The target is a bacterial DUF3168 domain-containing protein.

Target sequence: MKMYKEFLVSFLQNLENELKLDIYPIKATIESKENFIVYEISNEEIVLSIDNKLLVKEIEISLTIYSKKYQKLRNIKEDLENLLFSIDKKPTDILIAGEDEENGFYHSNMFLTFKF

Starting nanobody, numbered sequentially along the chain: QVQLVESGGGLVQAGGSLRLSCAASGRTSSLRFMGWFRQAQGKEREFVATIRLGGGRAYYTNSVKGRFTISRDDATNTVYLQMNSLKPEDTAIYYCAAIVKGGRKYVTDADDYSYWGQGTQVTVSS

Computed backbone of the complex, before any changes:
């Protein structure tokens, strides 16, 4: 029970500190920000052994980057990617989605999978 | 292994509609995205649309946004591309493709798709 919840809190706090950006849960109301990240846990999977012992727990996190400026979006994406490969516990999968523009914001998604 | 089978291509007049289907079979549990690329004669294959399996989030290239809709049926491992308001420049061979889990992959990059269908021709006449 202990490891992945504590990891996720620390991981998100570290991203906020390193990127100098606020990270909000997907249902939060966000006002008057030019650049920010929204997160949600988009999947949880459990793999058991034939003895019903926990072998693996997988957590998928969706991160959506928002920016009013396209070049800033690109820079945040690059910085985030570099940070993901510098941390002690690296994601096993990174799926990087396309970019779009809506309501004055450029945005892009990443899906990160961590195994515990 | 995974097999992808497309259907639904054909000839249509400008302004018309077509619906493409792609059924996945085999070891499909490792698939994370399925989508469509197209290749017009004399051009490189280009991204059209892709959808996340299990989550339903979809992504489109700008030239089809608002006209094309990608959807999925997880029970049958099938994705669909509804193409409305078709233009002659949409004429191409349309390929279904799938991304498997593992590593770092860009959903708009053809090189990151592991499985491909044989393609289905879409021709839009003026």
């Amino acid at each position: 029970m202990k490891m992945y919840k504590e990891f996720l809190v620390s991981f998100l706090q570290n991203l906020e500190n390193e990127l100098k950006l606020d990270i909000y849960p997907i249902k939060a109301t966000i006002e008057s920000k030019e650049n920010f990240i929204v997160y949600e846990i988009s999947n949880e999977e459990i793999v058991l052994s034939i003895d019903n012992k926990l072998l693996v727990k997988e957590i998928e996190i969706s991160l959506t980057i928002y920016s009013k400026k396209y070049q800033k979006l690109r820079n945040i994406k690059e910085d985030l990617e570099n940070l993901l490969f510098s941390i002690d516990k690296k994601p096993t999968d990174i799926l990087i989605a396309g970019e779009d523009e809506e309501n004055g914001f450029y945005h892009s998604n990443m899906f990160l999978t961590f195994k515990f | 292994q995974v097999q992808l089978v497309e259907s639904g291509g054909g000839l249509v007049q400008a302004g018309g509609s077509l619906r493409l289907s792609c059924a996945a079979s085999g070891r499909t549990s490792s698939l994370r995205f399925m989508g469509w690329f197209r290749q017009a004669q004399g051009k490189e294959r280009e991204f059209v649309a892709t959808i996340r399996l299990g989550g339903g989030r979809a992504y489109y290239t700008n030239s089809v946004k608002g006209r094309f809709t990608i959807s999925r049926d997880d029970a049958t491992n099938t994705v669909y591309l509804q193409m409305n308001s078709l233009k002659p420049e949409d004429t191409a061979i349309y390929y279904c493709a799938a991304i498997v889990k593992g590593g770092r992959k860009y959903v708009t990059d053809a090189d990151d798709y592991s499985y491909w269908g044989q393609g289905t021709q879409v021709t839009v006449s003026s």

All structures and outcomes here come from computational prediction, not laboratory measurement.

The first trial makes three swaps in the binder's CDR3, I99L, Y106E and V107I, and predicted affinity rises. Leu99, like the isoleucine before it, only grazes target Leu95. Glu106 still rests against target Ile96 but loses the tyrosine's hydrogen bond to Glu81. Ile107 keeps the backbone hydrogen bond to target Ile96 and the packing against Ala97. Elsewhere, binder Arg32 gains a salt bridge to target Asp93. No single swap can take the credit, and all three enter the working design.

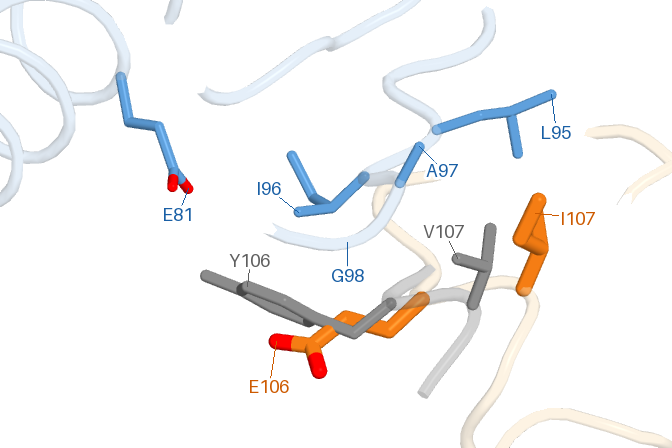
V107I and Y106E, with old side chains in gray, new ones in orange, and target residues including Glu81, Ile96 and Ala97 in blue. Dashes in these pictures mark polar contacts in a single prediction; the discussion ignores those that don't recur across predictions.

With L99F, the nanobody is predicted to bind more weakly. The phenylalanine packs against target Leu95 more fully than leucine does, but binder Arg32 loses a salt bridge to target Glu58, and binder Tyr59 loses contact with target Phe111. The ring may gain its contact by disturbing others, so Leu99 stays.

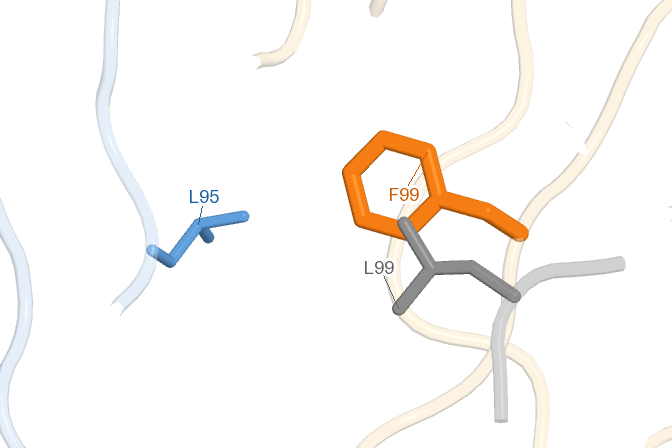
L99F beside target Leu95.

K101S, also in CDR3, leaves predicted affinity about the same. Lysine and serine both make only glancing contact with target Asp93, suggesting that the positive charge contributes little here. The working design keeps Lys101.

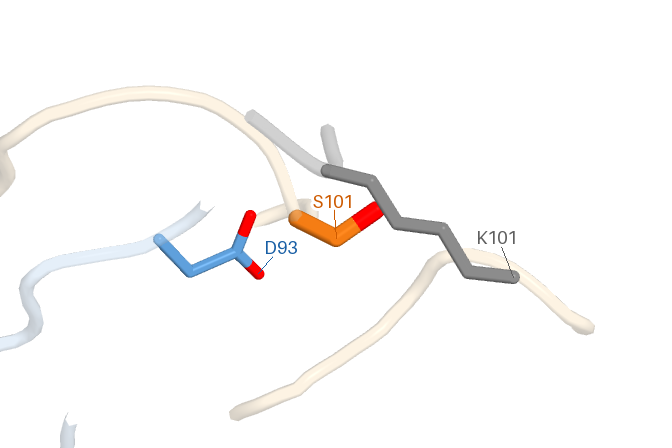
K101S beside target Asp93.

Combining R32N in CDR1 with K101Y and G103L in CDR3 makes predicted affinity fall sharply. Beforehand, binder Arg32 forms salt bridges with target Glu58 and Asp93, while binder Gly103 makes backbone hydrogen bonds with target Thr92 and Ile94. The variant cannot be placed reliably on the target, so there are no new contacts to show which swap is responsible. All three are dropped.

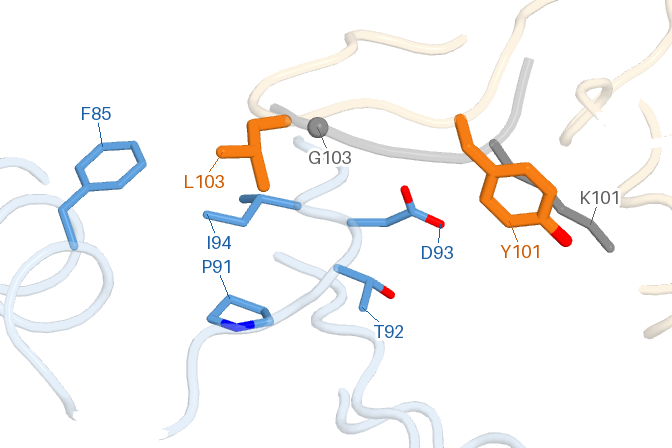
G103L and K101Y near target Phe85, Thr92, Asp93 and Ile94.

R32A on its own makes no appreciable difference to predicted binding. Alanine gives up both salt bridges and the packing against target Leu95, while binder Arg104 picks up contact with target Ile96. Surface salt bridges often yield little net benefit because water already accommodates the charges well, which may be the case here. Arg32 is retained.

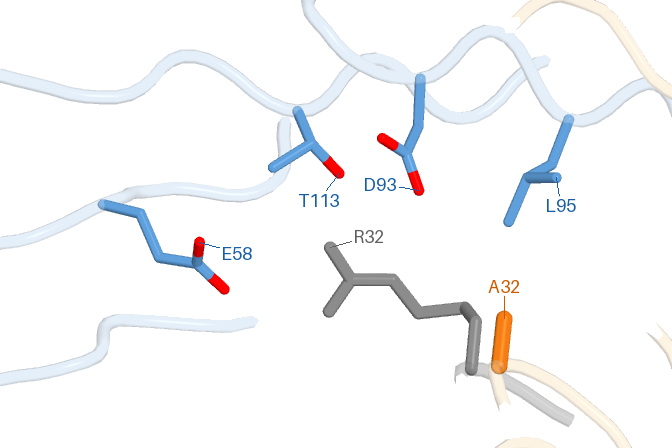
R32A with target Glu58, Asp93 and Leu95.

The next swap, Y59M in CDR2, is expected to enhance affinity. Methionine lies against the same target residues as tyrosine, Ala97 and Phe111, so the contacts alone do not explain the gain. Perhaps a flexible, nonpolar side chain fits this hydrophobic patch better than a rigid ring. Met59 joins the working design.

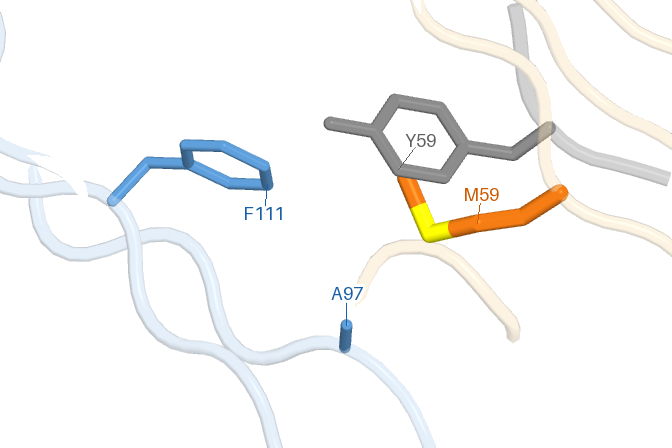
Y59M with target Ala97 and Phe111.

Nearby in CDR2, R57Y makes predicted binding stronger. Arginine forms a salt bridge with target Glu40 and touches Phe111; tyrosine gives up the bridge and lies across target Ala97, Asn109 and Phe111. Binder Arg52 also gains a hydrogen bond to target Ser42, and binder Met59 exchanges contact with target Phe111 for Gly98. Covering this uncharged strand surface with a ring appears to be worth more than the charge pair. Tyr57 is carried forward.

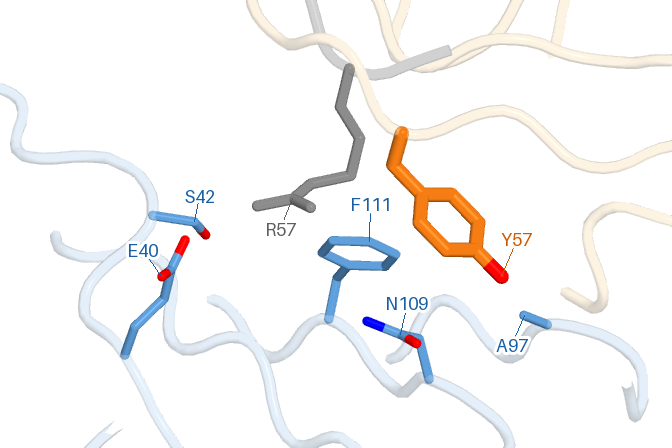
R57Y with target Glu40, Ala97, Asn109 and Phe111.

Predicted affinity holds steady with G54R, another CDR2 swap. Glycine has no persistent contact, whereas arginine reaches target Asn43 and forms salt bridges with Glu58 and Glu60. The cost of immobilizing a long side chain and stripping away its water may cancel those gains. Gly54 stays.

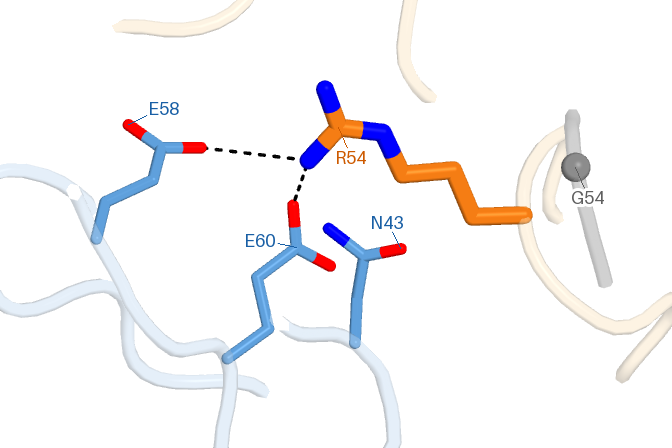
G54R with target Asn43, Glu58 and Glu60.

K101S is tried again, now alongside Tyr57 and Met59, and predicted binding is essentially unchanged. Either side chain merely brushes target Asp93. Binder Arg32 recovers its salt bridge to that aspartate without evident benefit, and the swap is not adopted.

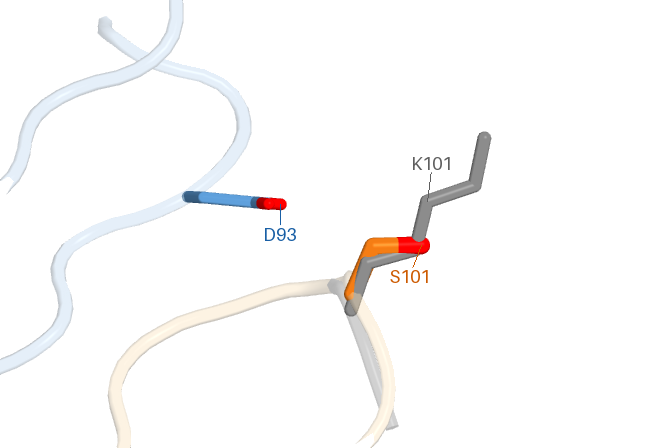
The K101S swap next to target Asp93.

Together, R32L, Y57F and M59H are expected to reduce affinity. Leu32 preserves the contact with target Leu95, and Phe57 covers the same residues as tyrosine. His59, however, touches only target Gly98, where methionine also reaches Ala97 and Glu99. Binder Phe33 loses its packing against target Leu95 and Phe111 as well. Poorer coverage of the hydrophobic surface is a plausible cause, but it cannot be assigned to one swap. None is kept.

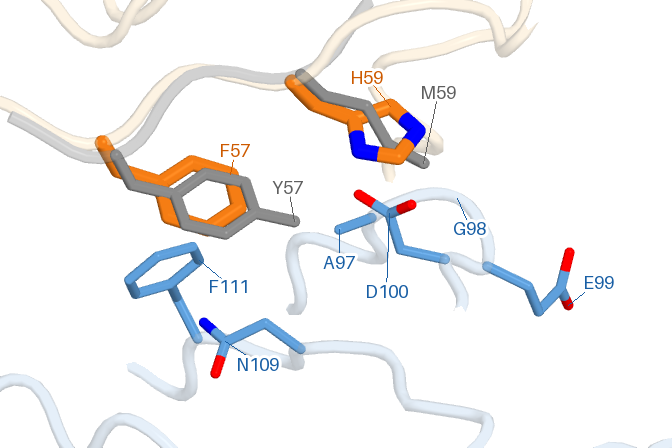
Y57F and M59H with target Ala97, Gly98, Glu99, Asn109 and Phe111.

After R52Y in CDR2, the nanobody is predicted to bind about as tightly as before. Tyrosine maintains arginine's hydrogen bond to target Ser42 and its contact with Phe111, and replaces the salt bridge to Glu60 with a hydrogen bond. A neutral side chain seems able to do much the same job. With nothing gained, Arg52 remains.

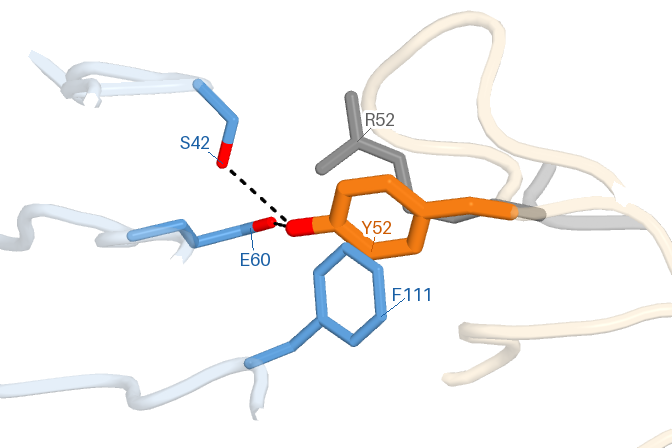
R52Y with target Ser42, Glu60 and Phe111.

The single CDR3 swap I107S makes predicted binding far weaker. Serine keeps the backbone hydrogen bond to target Ile96 but loses isoleucine's packing against Ile96 and Ala97. Some contacts made by CDR1 and CDR2 also disappear. Since the backbone bond survives, the likely explanation is that a small polar side chain cannot cover this nonpolar spot. The working design keeps Ile107.

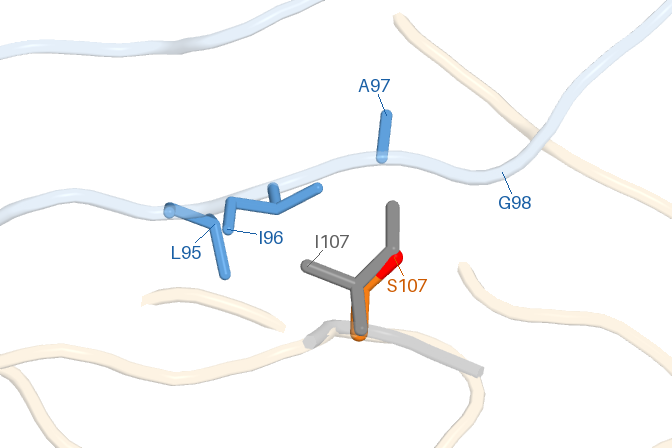
I107S with target Leu95, Ile96, Ala97 and Gly98.

When L99F, K101E and G103N are made together in CDR3, predicted affinity falls steeply. The working design pairs the backbone of Gly103 with target Thr92 and Ile94, but the variant has no dependable bound arrangement to compare. L99F was already unfavorable alone in an earlier design, and Glu101 could repel target Asp93, though the contributions cannot be separated. The set is discarded.

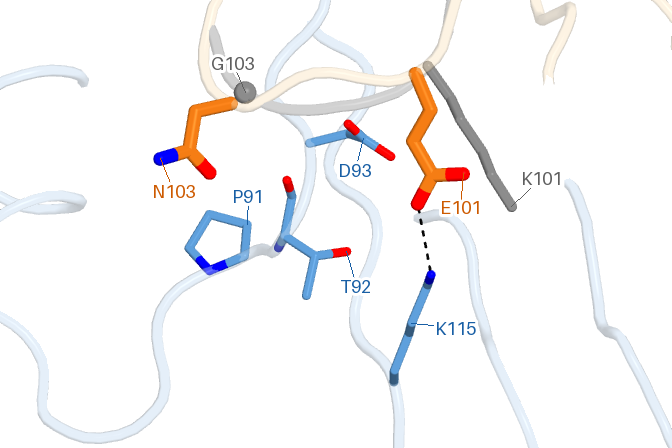
G103N and K101E near target Pro91, Thr92, Asp93 and Lys115.

G103H alone leaves predicted affinity roughly level. Histidine keeps the backbone hydrogen bond to target Ile94 and loses the one to Thr92, while binder Gly102 gains a backbone bond to Ile94 that may compensate. Position 103 can therefore accept at least one larger residue, and losing glycine is not by itself enough to explain the two triple swaps that altered it. Gly103 stays.

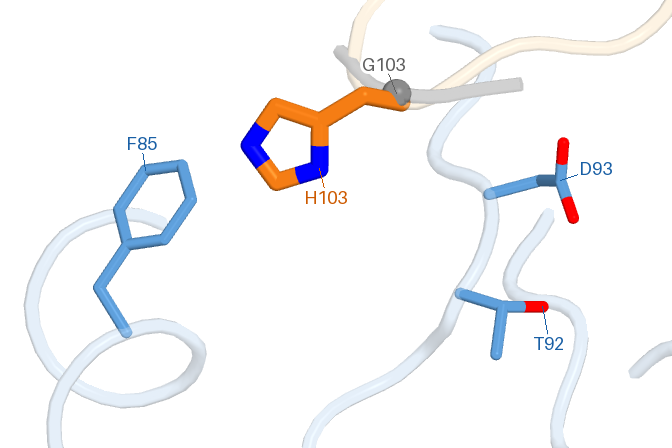
G103H with target Phe85, Thr92 and Asp93.

Further along CDR3, T108L is expected to have little effect on affinity. Leucine settles against target Gly98, which threonine scarcely reaches, but binder Arg52 loses its bond to target Ser42 and binder Met59 loses contact with target Glu99. These changes may offset one another, and Thr108 is retained.

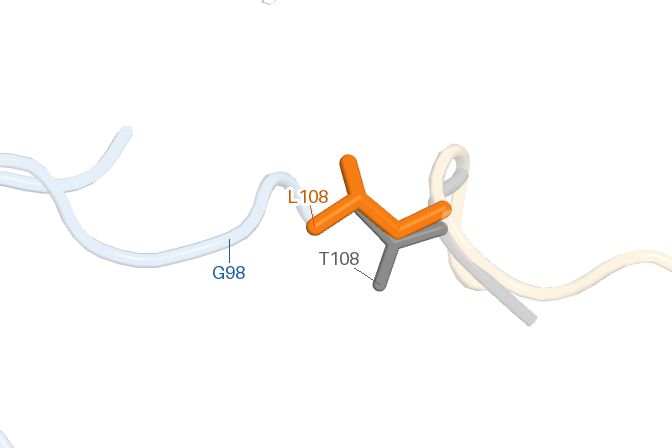
T108L beside target Gly98.

With R52S in CDR2, predicted binding again stays about the same. Serine has no lasting contact with the target, giving up arginine's interactions with Ser42, Glu60 and Phe111. Binder Arg32 takes over a salt bridge to target Glu60, which may cushion the loss. The swap is not carried forward.

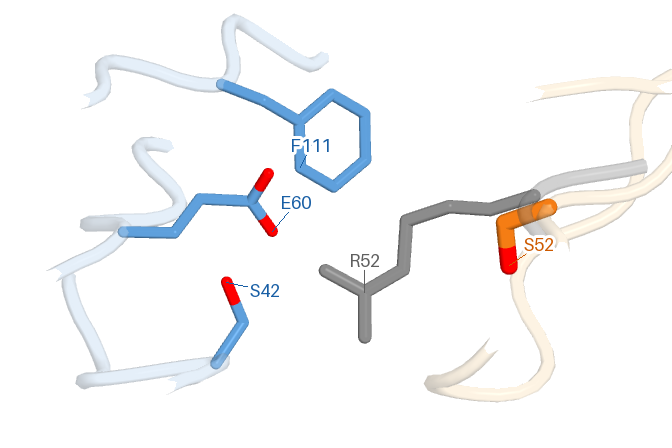
R52S with target Ser42, Glu60 and Phe111.

The best design overall carries R57Y, Y59M, I99L, Y106E and V107I. It is predicted to bind far more tightly than the starting nanobody, and its interface is modelled with confidence.

Final sequence: QVQLVESGGGLVQAGGSLRLSCAASGRTSSLRFMGWFRQAQGKEREFVATIRLGGGYAMYTNSVKGRFTISRDDATNTVYLQMNSLKPEDTAIYYCAALVKGGRKEITDADDYSYWGQGTQVTVSS

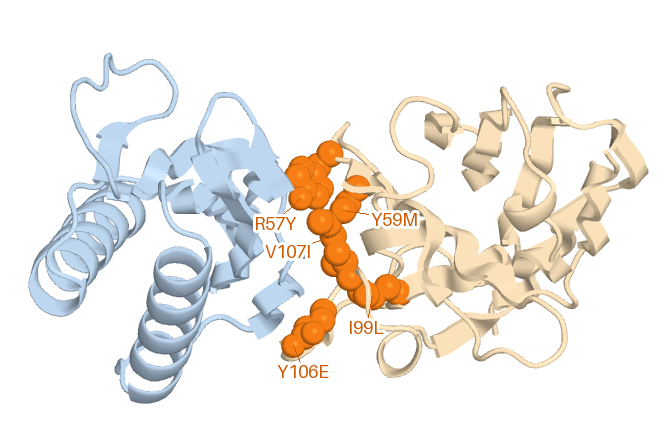
The whole final complex, with the target in pale blue, the binder in pale orange and the side chains that differ from the start as orange spheres.

The predictions favor a binder that pairs its backbone with the target strand from Thr92 to Ile96 and covers the adjoining hydrophobic surface. Binder residues 103, 105 and 107 supply the backbone pairing, and position 107 also calls for a nonpolar side chain such as isoleucine. In CDR2, tyrosine is favored over arginine at 57 and methionine over tyrosine at 59, together covering the area around target Ala97 and Phe111. Binder Phe33 lies against target Leu95 and Phe111, while binder Arg104 and Lys65 pair with target Glu81 and Asp100 respectively, although no swap tests these three positions.

Positive charge at binder positions 32, 52, 54 and 101 appears optional when changed one at a time, so an extra salt bridge is no assurance of stronger predicted binding. The predictions argue against a small polar residue at 107, phenylalanine at 99, and combinations of swaps that unsettle CDR3 or uncover the target's hydrophobic patch.